# Side-chain edits in a minibinder against GrpE

The target was GrpE from Gammaproteobacteria: MAEQEKNPADEILESPVAEEQQTDAAAATADAAELPDAQTLAQELETVTTEMDELRDQLLRTQADFMNVRRRAEQDVEKAHKFGVEKFANEMLPVVDSLERAVETFDKEDAATQAIREGVELTLGMLVSGLNKFKIESVDPQGTAFDPALHQAMSLVDAPDTAPNTVVAVVQKGYTLNGRLLRPAMVMVSKS

The starting design was a 64-residue minibinder: SIEDELEEKYEKLYELYKKDGNEPMIAIVRFLYVVAMKVELEELKEMLLDMLSQFLEYKEKKDS

Folding the sequences together gives this model.
Amino acid sequence: MAEQEKNPADEILESPVAEEQQTDAAAATADAAELPDAQTLAQELETVTTEMDELRDQLLRTQADFMNVRRRAEQDVEKAHKFGVEKFANEMLPVVDSLERAVETFDKEDAATQAIREGVELTLGMLVSGLNKFKIESVDPQGTAFDPALHQAMSLVDAPDTAPNTVVAVVQKGYTLNGRLLRPAMVMVSKS
Amino acid sequence: SIEDELEEKYEKLYELYKKDGNEPMIAIVRFLYVVAMKVELEELKEMLLDMLSQFLEYKEKKDS
């Protein structure tokens, strides 16, 4: 007997106004008739437990999916950043080359071109400085041993006063991005 | 906005160099402005804005 002691007989309307509070007590007293039996409670517990396990599994899958999405997003951002910096570098290197040639062409003693020369030299310096901030660094190997990982030989030349396999001239500077070669230095190498 | 700052710096530099008839510097400054508007990375836009700001600072000192 689960607690069905009594009765809703109080609710057989014997109760006047004061029974509003008595009604509350009668409802509690009638709990035995309104309570589920042990078999019903066991089924409800199993149902709730199953739903909890399903939600727990959903939570774990969602957490794993979130971690995978975040990891892919972080990798995609890193790849996009490296690609964007590399794309920028490849567009700016011809400009750097042209400015360097222009600087070599100016007559430093020609006052008529001084303002233009100063502007070009400032541009080159600021551009090289900016590239260096993004880890884009020049390869300018004149006087060093030829390194096929960083240099491309355009020709072999006779240089009697120079050790063999030495860079005697840099035709075009090379560049790296974070240590990875963007373009090799184009050089002339001694055969001596 | 960084794009508004870029445009402001470019317009000032354009007028200063045009007043001097310095067409090579107009071309350089315009090119840097166009590149700055195209790049997607904010860090690159900031570097190019800093370059334009340095040009403006240099030019204003030179003209003073």

The site lay on GrpE's helices and was largely hydrophobic, with polar residues such as His81, Glu91 and Glu118 alongside. The binder's second helix met target residues including Met92, Val95, Ile116 and Thr123, while its third ran from the target's His81 past Phe88, Phe134 and Met126 to Glu118.

Every structure and binding outcome here was computed, not measured. Each variant was made from the best design so far, called the parent, and compared with it.

## Val35 to Tyr

Val35, in the binder's second helix, only grazed the target's Phe88. With tyrosine there, the model judged the design far more likely to bind. The new ring packed against GrpE's Phe88, Glu91 and Met92, and Tyr35 hydrogen-bonded to Glu91, although the binder's Leu41 lost contact with the target's Gly84. Tyrosine probably filled space that valine could not reach. The edit was carried forward.

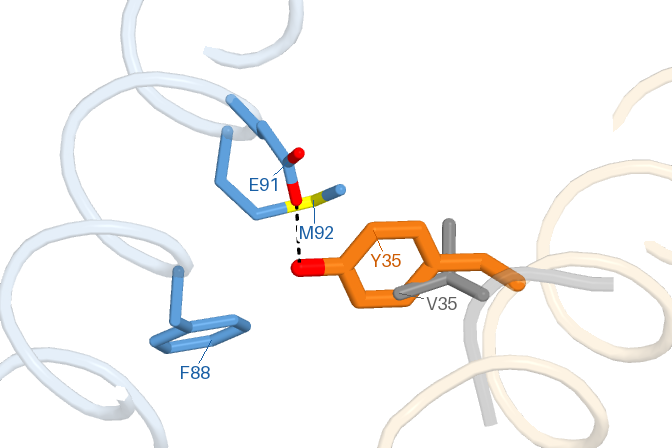
Val35 to Tyr beside Phe88, Glu91 and Met92, with the old side chain gray, the new one orange and target residues blue. Here and below, any dashes link polar atoms that lie close in one sampled model; some don't hold up in repeat predictions, and the text doesn't count them.

## Met51 to Val

In the third helix, the binder's Met51 rested against the target's Met126 and Leu127. Valine left the design far less likely to bind, by the model, and no reliable bound arrangement emerged. A short, branched side chain may have been unable to span the gap that methionine crossed.

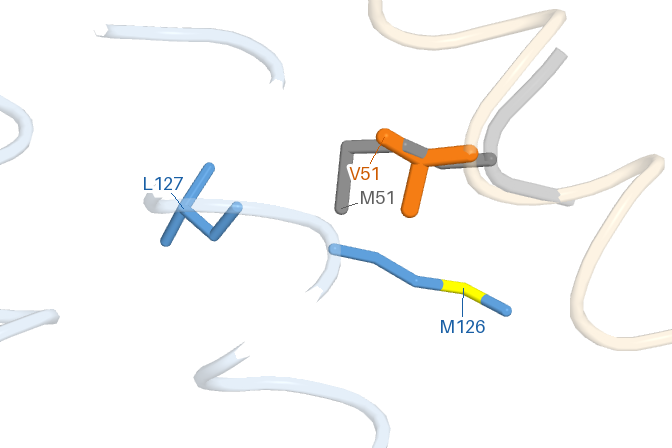
Met51 to Val, with the target's Met126 and Leu127.

## Leu41 to Trp

Leu41, in the loop between the binder's second and third helices, touched GrpE's His81. Predicted binding became far less likely with tryptophan. The binder could not be placed with confidence, so crowding by the bulky double ring is only a plausible explanation.

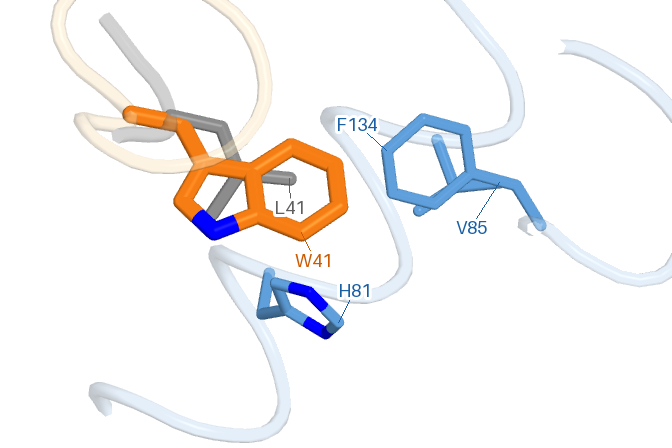
Leu41 to Trp near GrpE's His81, Val85 and Phe134.

## Asn22 to Tyr

Asn22 sat in the loop before the binder's second helix, brushing the target's Ala115 and Ile116. The tyrosine variant was far less likely to bind, according to the model, and its position on GrpE was uncertain. Such faint contacts do not explain the drop; asparagine may have supported the loop's turn.

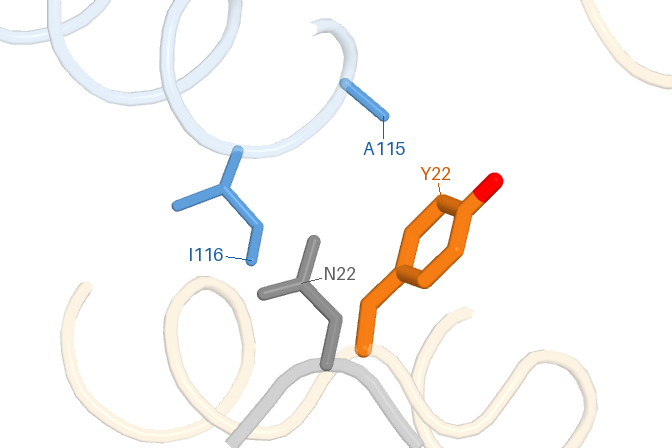
Asn22 to Tyr beside the target's Ala115 and Ile116.

## Met47 to Thr

The binder's Met47, in the third helix, lay against GrpE's Phe88, Gly130 and Phe134. The model rated the threonine variant far less likely to bind and gave no dependable complex. Shorter and more polar, threonine probably covered this aromatic patch poorly.

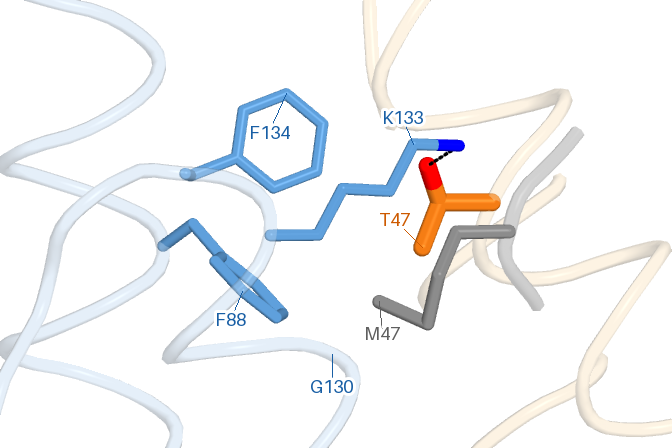
Met47 to Thr among the target's Phe88, Gly130, Lys133 and Phe134.

## Glu43 to Val

Early in the binder's third helix, Glu43 hydrogen-bonded to the target's His81 and leaned on Phe134. Valine made binding far less likely in the prediction, leaving the new contacts unresolved. Its side chain cannot form a hydrogen bond and suits helices less well, and either could have mattered.

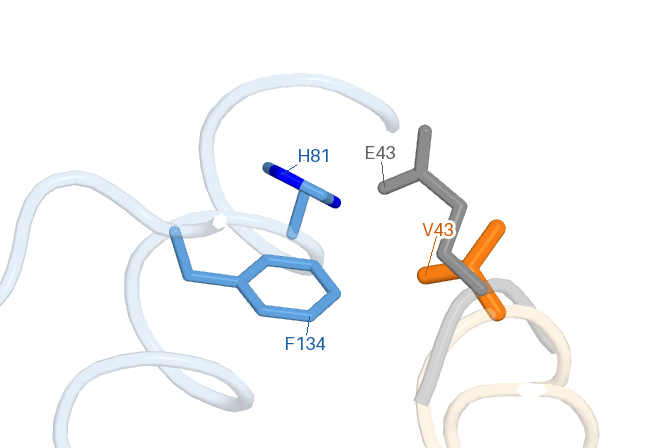
Glu43 to Val, with GrpE's His81 and Phe134.

## Gln54 to Ile

Gln54, farther along the same binder helix, packed against the target's Met126. By the model, the isoleucine variant was far less likely to bind. No trustworthy placement was available to show why. A hydrophobic neighbor was evidently not enough to favor isoleucine, perhaps because its branched shape fitted poorly.

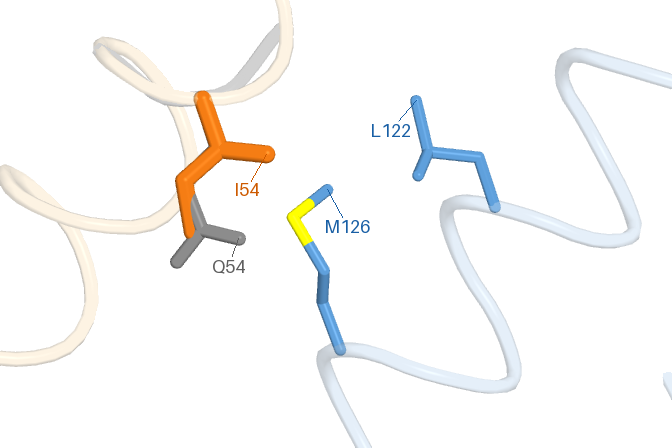
Gln54 to Ile, overlaid on the parent's pose, near the target's Leu122 and Met126.

## Leu44 to Glu

From the third helix, the binder's Leu44 contacted GrpE's Phe88 and Phe134. Glutamate gave a design computed to be far less likely to bind, with no well-defined complex. Burying a negative charge against these nonpolar rings was probably costly.

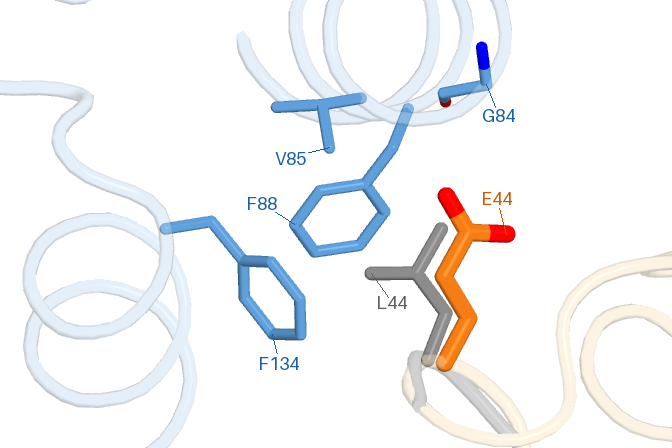
Leu44 to Glu, overlaid on the parent's pose, with the target's Gly84, Val85, Phe88 and Phe134.

## Leu41 to Met

This edit returned to the binder's loop leucine, which touched GrpE's His81. The variant was less likely to bind, by the model, even though methionine reached the target's Gly84 and Val85 as well as His81. The wider contact does not explain the loss, though holding a more flexible side chain still may have carried a cost.

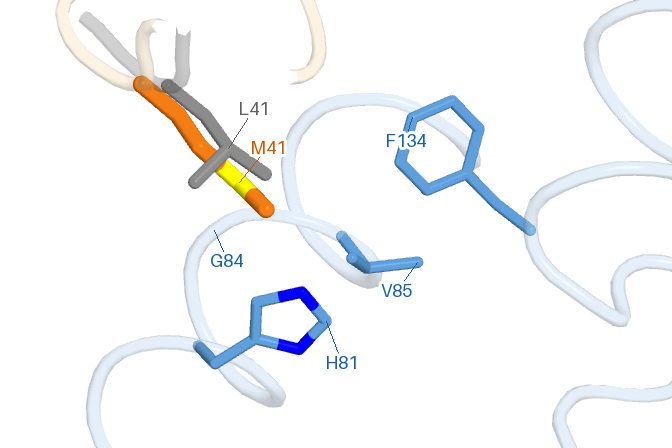
Leu41 to Met beside GrpE's His81, Gly84, Val85 and Phe134.

## Leu41 to Phe

Phenylalanine next replaced the same leucine beside the target's His81. The model found binding far less likely and could not settle on an arrangement. Together with tryptophan and methionine, this suggested a position that suited leucine's shape, partly tolerated a flexible chain and had little room for rings.

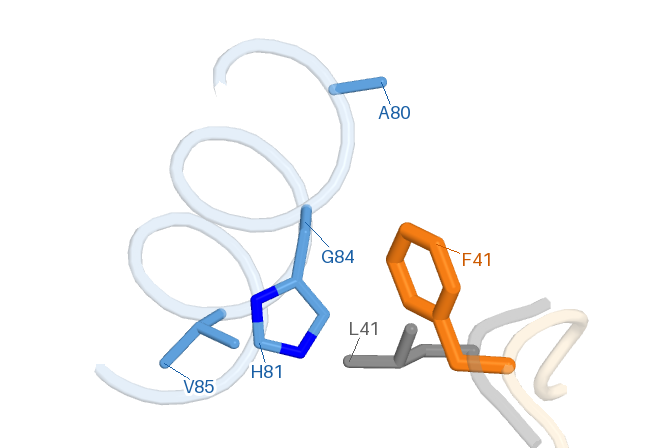
Leu41 to Phe near the target's Ala80, His81, Gly84 and Val85.

## Leu44 to Tyr

The binder's Leu44, still against GrpE's Phe88 and Phe134, was changed to tyrosine. This variant was predicted to be far less likely to bind, and its contacts could not be read reliably. Since glutamate had also fared badly, the position probably needed both moderate size and nonpolar character.

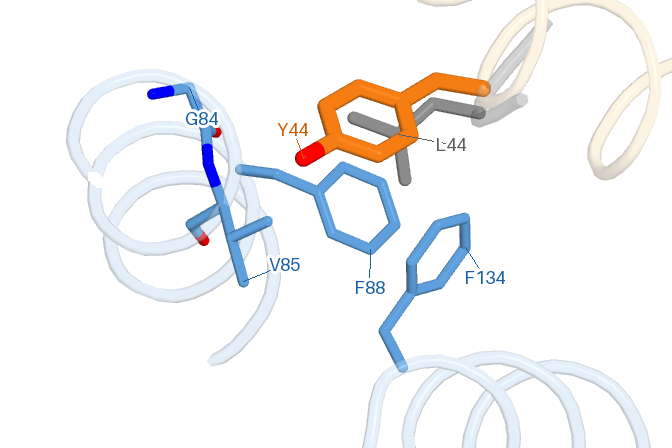
Leu44 to Tyr among the target's Gly84, Val85, Phe88 and Phe134.

## Phe31 to Asp

Phe31, in the binder's second helix, covered the target's Met92 and Val95. With aspartate, modelled binding was far less likely, and no convincing complex formed. Exchanging a broad ring for a small charged group presumably removed useful hydrophobic packing.

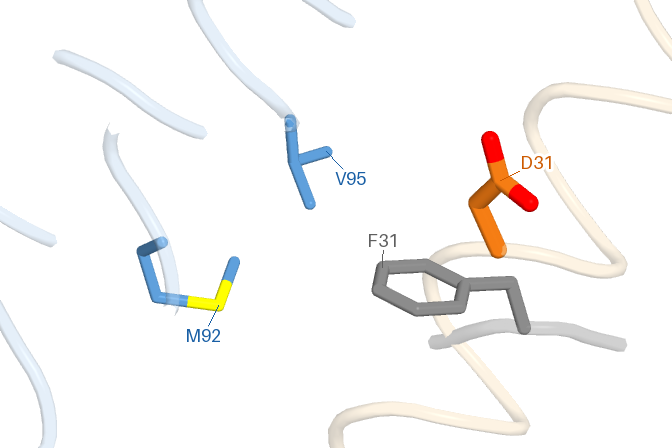
Phe31 to Asp, with GrpE's Met92 and Val95.

## Met47 to Leu

Leucine took the place of the binder's Met47 against GrpE's Phe88, Gly130 and Phe134. The design was about as likely to bind as the parent, by the model. Leucine kept the same partners, suggesting that it supplied the nonpolar bulk threonine lacked. The parent retained methionine and still differed from the start only by Tyr35.

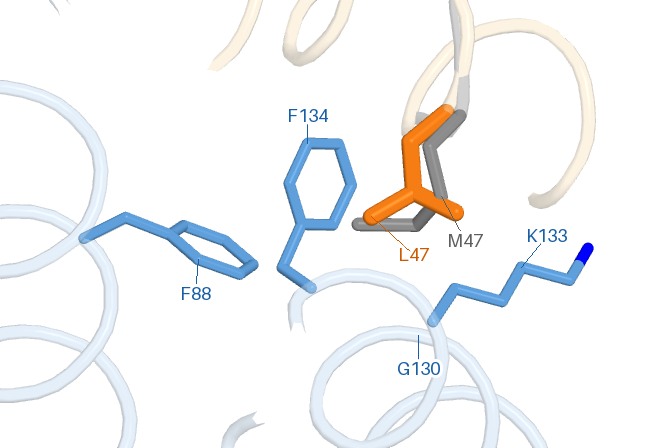
Met47 to Leu beside the target's Phe88, Gly130, Lys133 and Phe134.

## Phe55 to Leu

Phe55, in the binder's third helix, pressed on the target's Leu122, Thr123 and Met126. Leucine made the design more likely to bind in the model. It kept Leu122 and Met126 but gave up Thr123, while the binder's Met25 gained contact with GrpE's Val120. The smaller side chain may have let the neighboring helix settle closer. This variant became the parent.

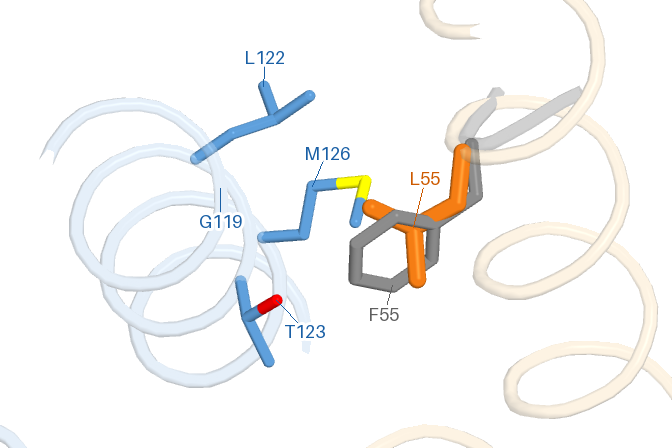
Phe55 to Leu near GrpE's Gly119, Leu122, Thr123 and Met126.

## Leu32 to Ile

The binder's Leu32, in the second helix, made only glancing contact with the target's Thr123. The isoleucine variant was more likely to bind, by the model. Its contact with Thr123 stayed just as faint, so the interface offered no clear explanation; packing within the binder may have improved. The edit was kept.

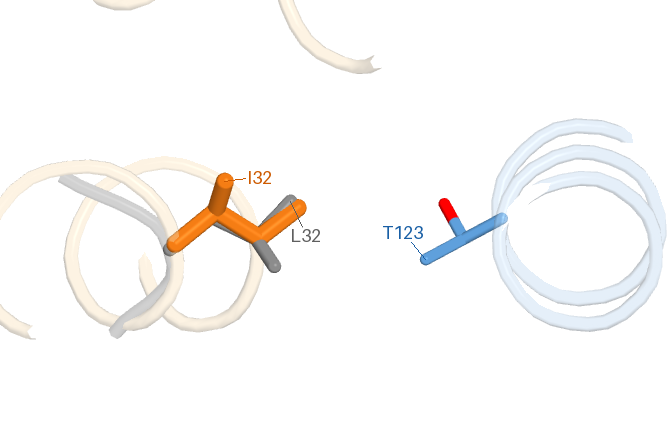
Leu32 to Ile beside the target's Thr123.

## Met25 to Leu

Near the start of the binder's second helix, Met25 lay against GrpE's Gly119 and Val120. The model scored the leucine variant as far less likely to bind. Leucine held only Gly119. Elsewhere, the binder's Tyr58 lost its hydrogen bond to the target's Glu118, and Leu41 lost a contact with the target's Gly84 that the parent had regained. Methionine's reach may have helped seat the whole binder, and the parent kept it.

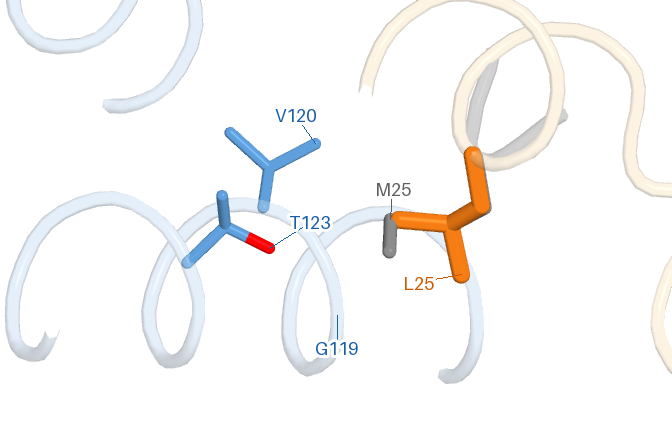
Met25 to Leu, with GrpE's Gly119, Val120 and Thr123.

## The final design

The best design combined Val35 to Tyr, Phe55 to Leu and Leu32 to Ile. By the model, it was far more likely to bind than the start, and its interface was confidently predicted.

Its sequence was: SIEDELEEKYEKLYELYKKDGNEPMIAIVRFIYVYAMKVELEELKEMLLDMLSQLLEYKEKKDS

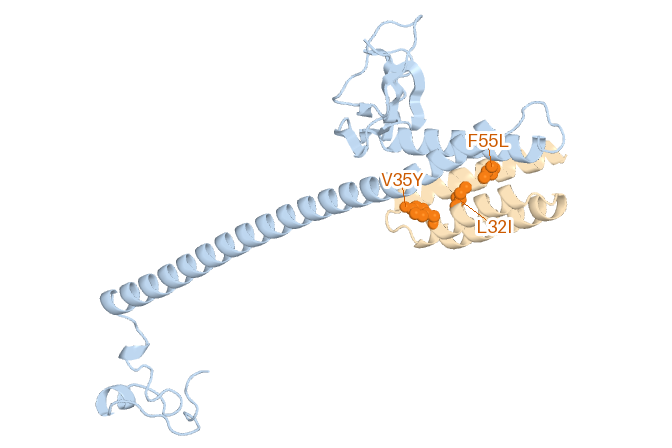
The final complex, with GrpE pale blue, the binder pale orange and side chains that differ from the start as orange spheres.

## What GrpE wants from a binder

On the binder's second helix, the predictions favored a long methionine at 25, a nonpolar ring at 31, isoleucine at 32, and a tyrosine at 35 that both packed and hydrogen-bonded to the target's Glu91. In the following loop and third helix, they favored leucine at 41, 44 and 55, methionine or leucine at 47, and methionine at 51.

Polar side chains accompanied this hydrophobic face. The binder's Asn22, Glu43 and Gln54 were each preferred to the more hydrophobic replacement tried. Its Tyr58 and Lys62 engaged the target's Glu118 through a hydrogen bond and a salt bridge, but their importance was untested, as was that of the packing by its Pro24 and Ile28.

The predictions argued against negative charge at binder positions 31 and 44, aromatic rings at 41 and 44, small branched residues at 47 and 51, and shorter reach at 25. Even conservative swaps depended on position: methionine to leucine was tolerated at 47 and strongly disfavored at 25.